Binder variants against a pyridoxamine 5'-phosphate oxidase domain protein

The target was a pyridoxamine 5'-phosphate oxidase N-terminal domain-containing protein from Actinomycetes.

Target sequence: MAHSDEFLAFWGERHLCTLTTLRPDGTPHVVPVGVTYDPETATARVITHGASRKARNLRDGGVAVVCQVDGARWSTLEGVAAVRGDATAVADAERRYALRYREPRPNPERVVIEIQVTRFLGTLR

Starting minibinder sequence: DERLEEELSSFGDYLEALAQMDLVSEVSNLLNEIAEGIRALAAGEGSVRETVRRIRRLMRQLRKAALGSGSLTRAEYEALYAEAEYLLEAALA

Modelled complex:
């Protein structure tokens, strides 16, 4: 996927995002998260505690949406997500997270929500 | 209570996310410690009373560190404090 330099820069800057997932009853759950985006694979990643509502909402897969806004700049990544708990996927996500934000504290219950992005919205692409 | 568990978990998620922003390390560490306590309440782990006491102590330390360093404004701290107390009182009930 070809992206503008402004889009890539925006997703490299330190911003909190919202993550939207669906509860079992179909209602939306929205919370702030850190996100990393890999344009090579069109994959967005959220690290979180495995018992969290957002992880449980996606345990059998499902739709997920992340959005970040800074004034007139905004970018939404929509896709289908899966939760991975294997050490390799989690360690990879933690490395990516540390590059954008800070080194995450150790957490043996950590999982990664991997979103295969299929749609892009916003003033930056 | 499943609603309380979700609210605690969501607040913990927010504190952890906030801790990753460009804050002084002491404030970031305190936010993460508070988030760990909040998650323990959400998971039903350990003593509720002891965990609430620990979180309240950490919140007092956060006030001093965050306002002293300018990492949070007074309004931002008060919002976090109000949410924490709301949830802690609910957990004690």
């Amino acid at each position: 996927m070809a992206h503008s330099d402004e889009f890539l820069a925006f997703w490299g800057e330190r911003h909190l995002c919202t993550l939207t997932t669906l509860r079992p009853d179909g209602t939306p759950h929205v919370v702030p998260v850190g996100v990393t985006y890999d344009p090579e694979t069109a994959t967005a990643r959220v690290i979180t505690h495995g018992a969290s509502r957002k992880a449980r909402n996606l345990r059998d897969g499902g739709v997920a949406v992340v959005c970040q806004v800074d004034g007139a700049r905004w970018s939404t990544l929509e896709g289908v997500a899966a939760v991975r708990g294997d050490a390799t996927a989690v360690a990879d996500a933690e490395r990516r997270y540390a590059l954008r934000y800070r080194e995450p504290r150790p957490n043996p219950e950590r999982v990664v929500i991997e979103i295969q992005v299929t749609r892009f919205l916003g003033t930056l692409r | 209570d499943e609603r309380l568990e979700e609210e605690l978990s969501s607040f913990g998620d927010y504190l952890e996310a906030l801790a990753q922003m460009d804050l002084v390390s002491e404030v970031s560490n305190l936010l993460n410690e508070i988030a760990e306590g909040i998650r323990a309440l959400a998971a039903g782990e350990g003593s509720v009373r002891e965990t609430v006491r620990r979180i309240r102590r950490l919140m007092r330390q956060l006030r001093k560190a965050a306002l002293g360093s300018g990492s949070l404004t007074r309004a931002e701290y008060e919002a976090l404090y109000a949410e924490a107390e709301y949830l802690l009182e609910a957990a004690l009930a």

All structures and outcomes here were predicted by a model rather than measured, and real binding may differ.

Round 1 tried A19D in the binder's first helix, where the alanine only grazed target R102. The edit was predicted to be damaging and was dropped. The model could not place this variant reliably, so contacts offered no explanation, but a nearby arginine was evidently not enough to make an acid useful.

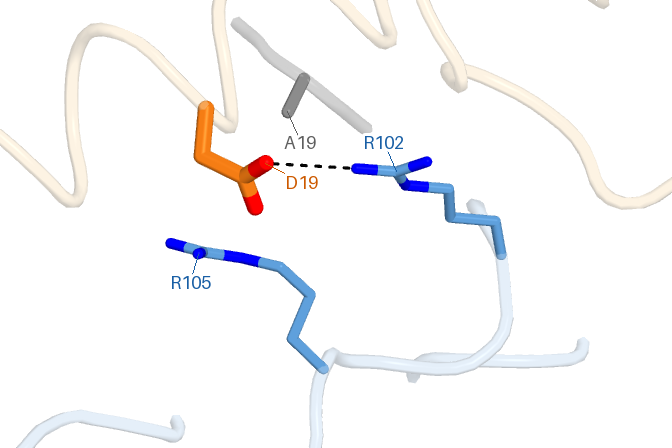
A19D beside target R102 and R105, with the old side chain in gray, the new one in orange and target residues in blue. Only one of the repeated predictions is pictured each time, with dashes for its possible hydrogen bonds; only those that persist from model to model count as bonds in the text.

Round 2 combined M21R/S25E/E36I. In the binder's loop, M21 had rested against target R14 and L16, while in the second helix S25 had brushed target R102 and E36 had formed a salt bridge with target R105. Predicted to be severely damaging, the set was discarded. No dependable complex emerged. An arginine beside target R14 may have been repelled, though no single edit could be blamed.

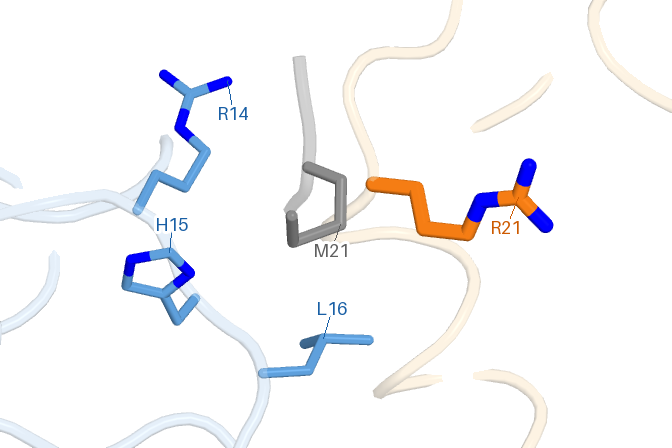
M21R with target R14, H15 and L16.

In round 3, D22E lengthened a loop aspartate that lay against target R14 in a salt bridge. It was predicted to be tolerated, with no real change, and was not kept. The glutamate gave up R14, and its backbone hydrogen-bonded to target R102 in place of binder L23. Binder Q20 and M21 gained contacts with target R14 and Y101 respectively, so gains probably balanced losses.

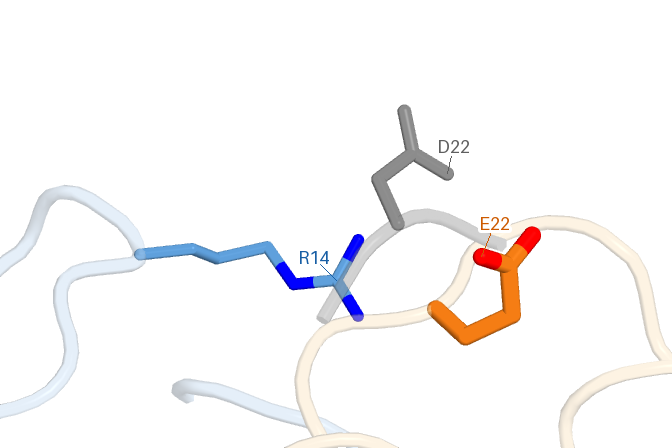
D22E with target R14.

Round 4 made D13Y, replacing a first-helix aspartate that paired with target K54. The prediction was that this would be damaging, and the aspartate stayed. The variant's placement was uncertain, but losing the charge pair or crowding the site with a ring were plausible causes.

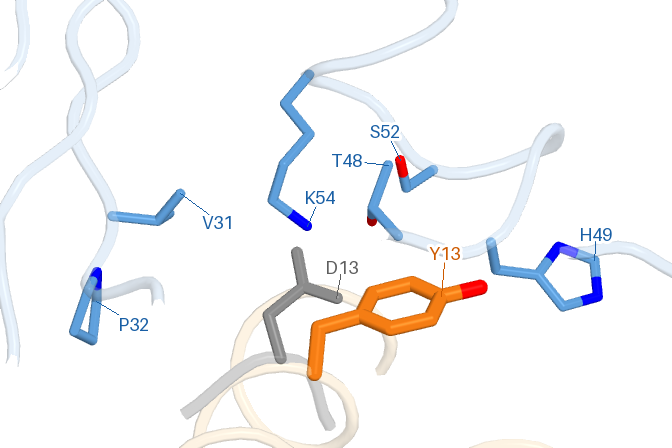
D13Y among target V31, P32, T48, H49, S52 and K54.

Round 5 tested E6S, earlier in the same helix, where the glutamate formed a salt bridge with target R23 and leaned on target H29 and R53. This too was predicted to be damaging, leaving the start as the best design so far. There was no trustworthy structure to inspect, though a short, neutral serine presumably lacked the reach and charge for that basic patch.

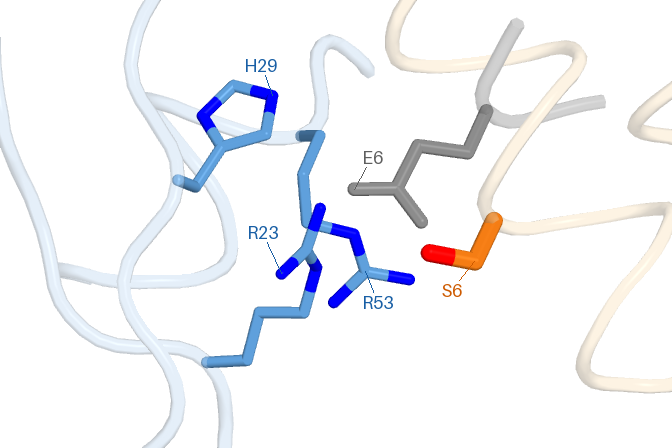
E6S with target R23, H29 and R53.

Round 6 introduced S10D one helical turn along, where the serine made only faint contact with target H29 and V31. The edit was predicted to be advantageous and was carried forward. The aspartate hydrogen-bonded to H29 and settled against V31, while binder D13 gained a hydrogen bond to target T48. A carboxylate reaches farther than a serine hydroxyl, which probably brought the histidine within bonding range.

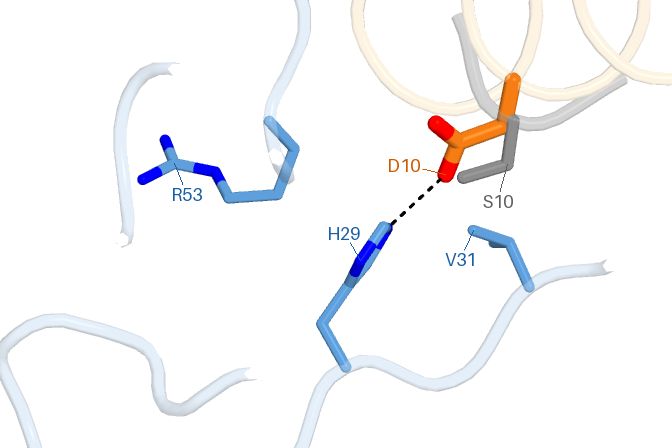
S10D with target H29, V31 and R53.

Round 7 tried M21F at the loop methionine, which now nestled against target R14, H15 and L16. The swap was predicted to be highly damaging and was rejected. Phenylalanine kept H15 and L16 but lost R14. Elsewhere, binder D13 and R39 lost hydrogen bonds to target T48 and H49, and binder A17 left target L16. The rigid ring may have shifted the binder where flexible methionine had conformed to the surface.

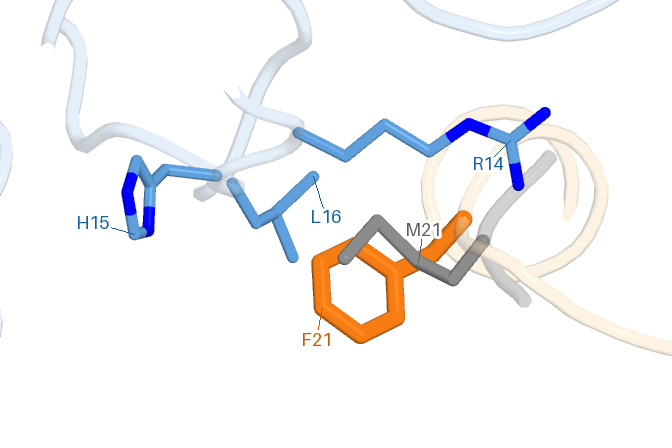
M21F with target R14, H15 and L16.

In round 8, Q20N shortened a glutamine at the end of the first helix that lay against target Y97 and R102. Predicted to be strongly advantageous, it joined S10D in the best design so far. Asparagine preserved both contacts and added a hydrogen bond to Y97. Both side chains end in an amide, so the gain probably came from geometry, with the shorter one presenting that group more suitably to the tyrosine.

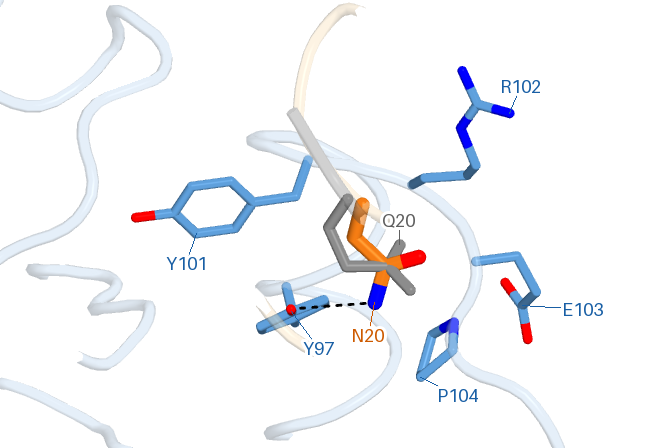
Q20N with target Y97, Y101, R102, E103 and P104.

Round 9 applied S28H/N29D/E33D to the second helix. Binder S28 had hydrogen-bonded to target R102, and binder N29 and E33 had scarcely reached target R105. The combination was predicted to be tolerated but brought no advantage, and it was set aside. Histidine rested on R102 without the hydrogen bond, both aspartates formed salt bridges with R105, and binder D29 and N20 added backbone hydrogen bonds. The new charge pairs may have added little because binder E36 already engaged that arginine.

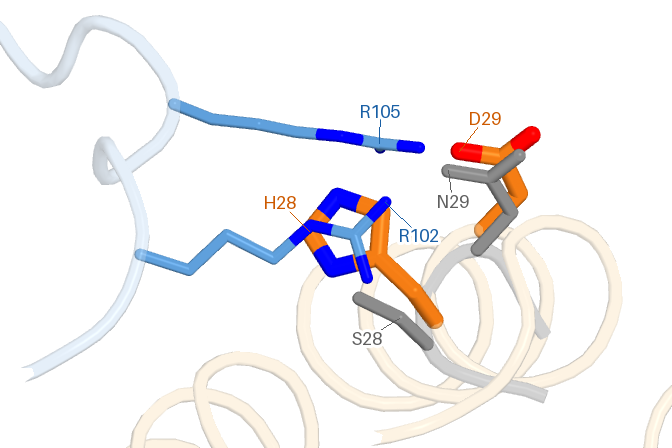
S28H and N29D with target R102 and R105.

Round 10 took E36I alone, removing the glutamate that paired with target R105. The edit was predicted to be tolerated, leaving matters about level, and was not adopted. Isoleucine hardly met R105, while binder E6 picked up a salt bridge with target R23. The R105 pairing thus seemed dispensable. That pointed to M21R or S25E as the trouble in round 2, although the surrounding design had since changed.

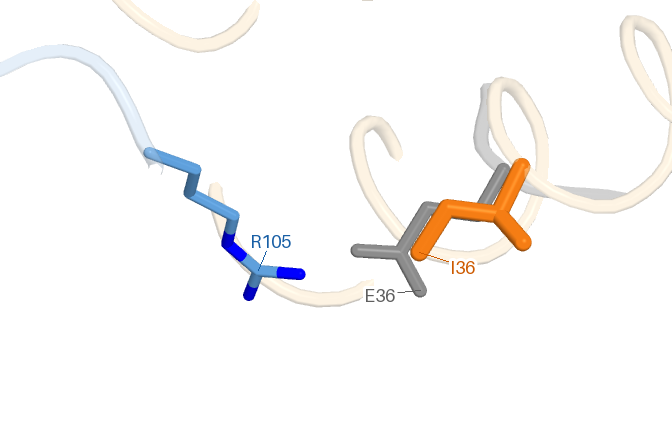
E36I with target R105.

Round 11 made D10L, replacing the aspartate that hydrogen-bonded to target H29 and touched target V31. A heavily damaging effect was predicted, so D10 remained. Leucine held only V31, and the binder also lost the contacts of its E6, D13 and A17 with target R53, T48 and L16 respectively. Losses spread along the helix suggested that the polar link to H29 helped seat it.

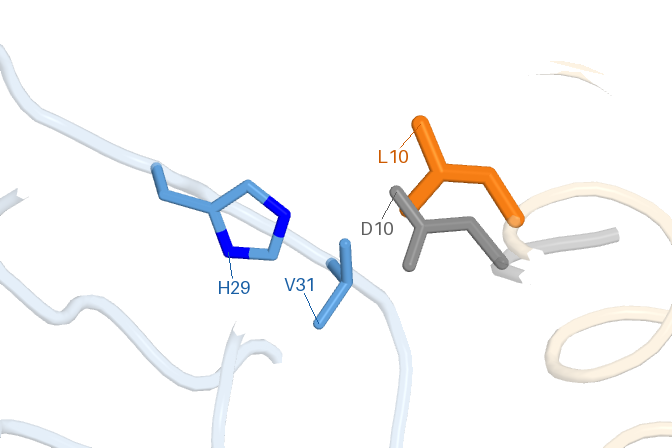
D10L with target H29 and V31.

In round 12, Y14L altered a first-helix tyrosine that lay across target L16 and P32. This was predicted to be damaging and went no further. Leucine reached P32 but not L16. At target R102, binder S28 lost its hydrogen bond and binder N20 gained one between backbones. Hydrophobic character alone seemed insufficient, perhaps because spanning this patch took the length of a ring.

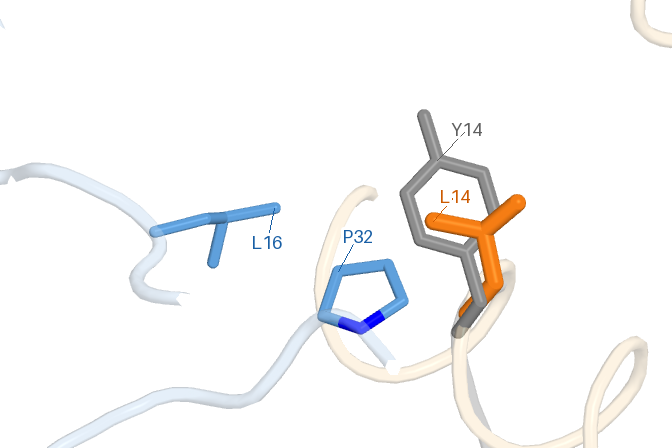
Y14L with target L16 and P32.

Round 13 tested D10I, again at the aspartate that engaged target H29 and V31. Isoleucine was predicted to be damaging, though less so than leucine, and was not retained. It touched both target residues, but the hydrogen bond to H29 disappeared, as did that from binder D13 to target T48. Serine, leucine and isoleucine all lacked the H29 bond, making it the likeliest source of aspartate's advantage.

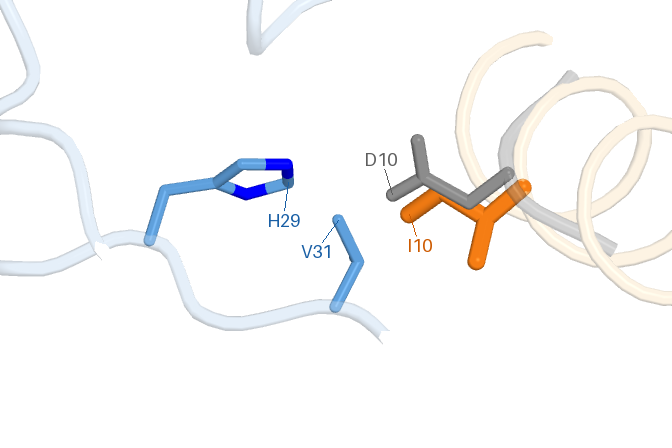
D10I with target H29 and V31.

Round 14 combined A17E/L23V/S25D. Binder A17 had sat against target L16, the backbone of binder L23 had hydrogen-bonded to target R102, and binder S25 had skimmed that arginine. Together the edits were predicted to be advantageous, and all were carried forward. E17 kept L16, reached target V33, and hydrogen-bonded to target Y97 and the backbone of target G34. V23 preserved the backbone bond, and D25 formed a salt bridge with R102.

Elsewhere, binder E6, E16 and A19 gained polar contacts with target R23, H49 and R102 respectively, while binder D13 and S28 lost hydrogen bonds. The glutamate's reach and the new charge pair were both plausible contributors, but no edit was tested alone.

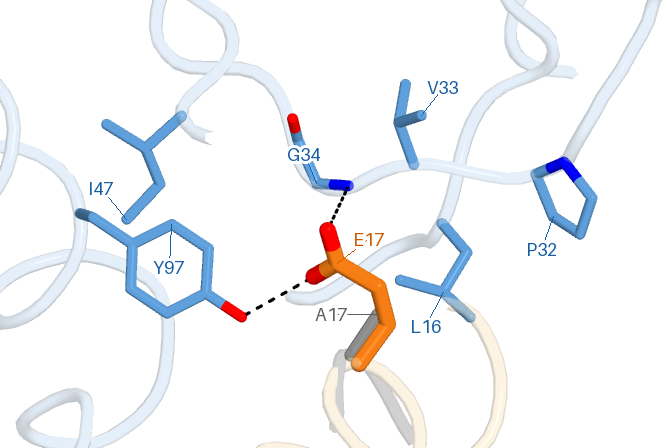
A17E among target L16, P32, V33, G34, I47 and Y97.

Round 15 tried V24S at a loop valine with only glancing contact to target R102. It was predicted to be tolerated, with essentially no effect, and the valine stayed. Serine was just as marginal a partner, suggesting that this side chain contributed little to the interface.

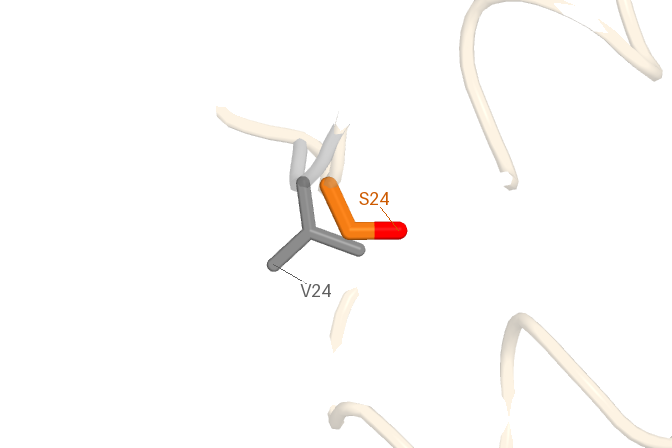
V24S, with no target residue near enough to be drawn.

Round 16 made Y14Q at the tyrosine covering target L16 and P32. Glutamine was predicted to be damaging and was rejected. It lost L16 and retained only a trace of contact with P32. As with leucine, the likely cost was the loss of a broad ring over a nonpolar surface.

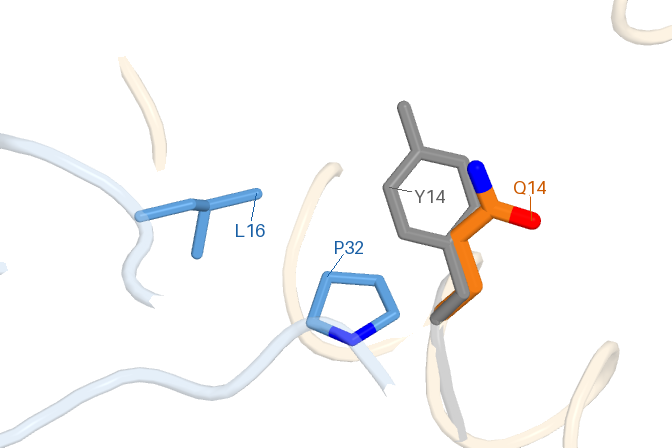
Y14Q with target L16 and P32.

The best design overall came from round 14 and carried S10D/A17E/Q20N/L23V/S25D. It was predicted to be far better than the start, with a confidently modelled interface.

Final sequence: DERLEEELSDFGDYLEELANMDVVDEVSNLLNEIAEGIRALAAGEGSVRETVRRIRRLMRQLRKAALGSGSLTRAEYEALYAEAEYLLEAALA

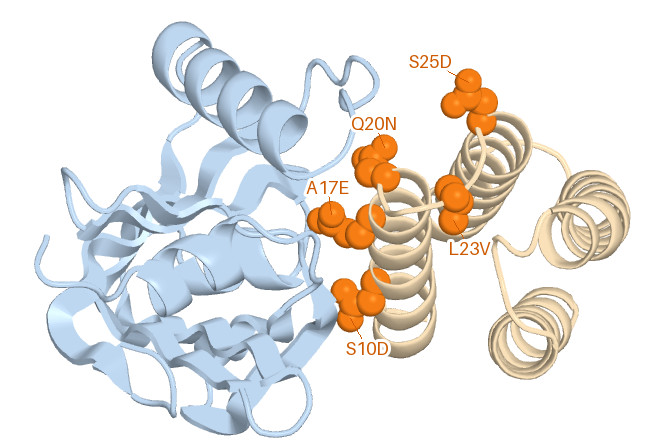
The whole final complex, with the target in pale blue, the binder in pale orange and side chains that differ from the start as orange spheres.

Against this target, the predictions favored an acidic first helix with well-placed polar groups: binder E6 at target R23 and R53, binder D10 at target H29, binder D13 at target K54, and the short amide of binder N20 at target Y97. Around target L16, they favored an aromatic ring at binder position 14 and a flexible methionine at 21. Binder E17, V23 and D25 were favored as a group, while binder positions 22, 24, 28, 29, 33 and 36 accepted the edits tried without benefit. The predictions argued against removing the acids at binder positions 6, 10 and 13, putting leucine or glutamine at 14, adding aspartate at 19, or placing phenylalanine at 21.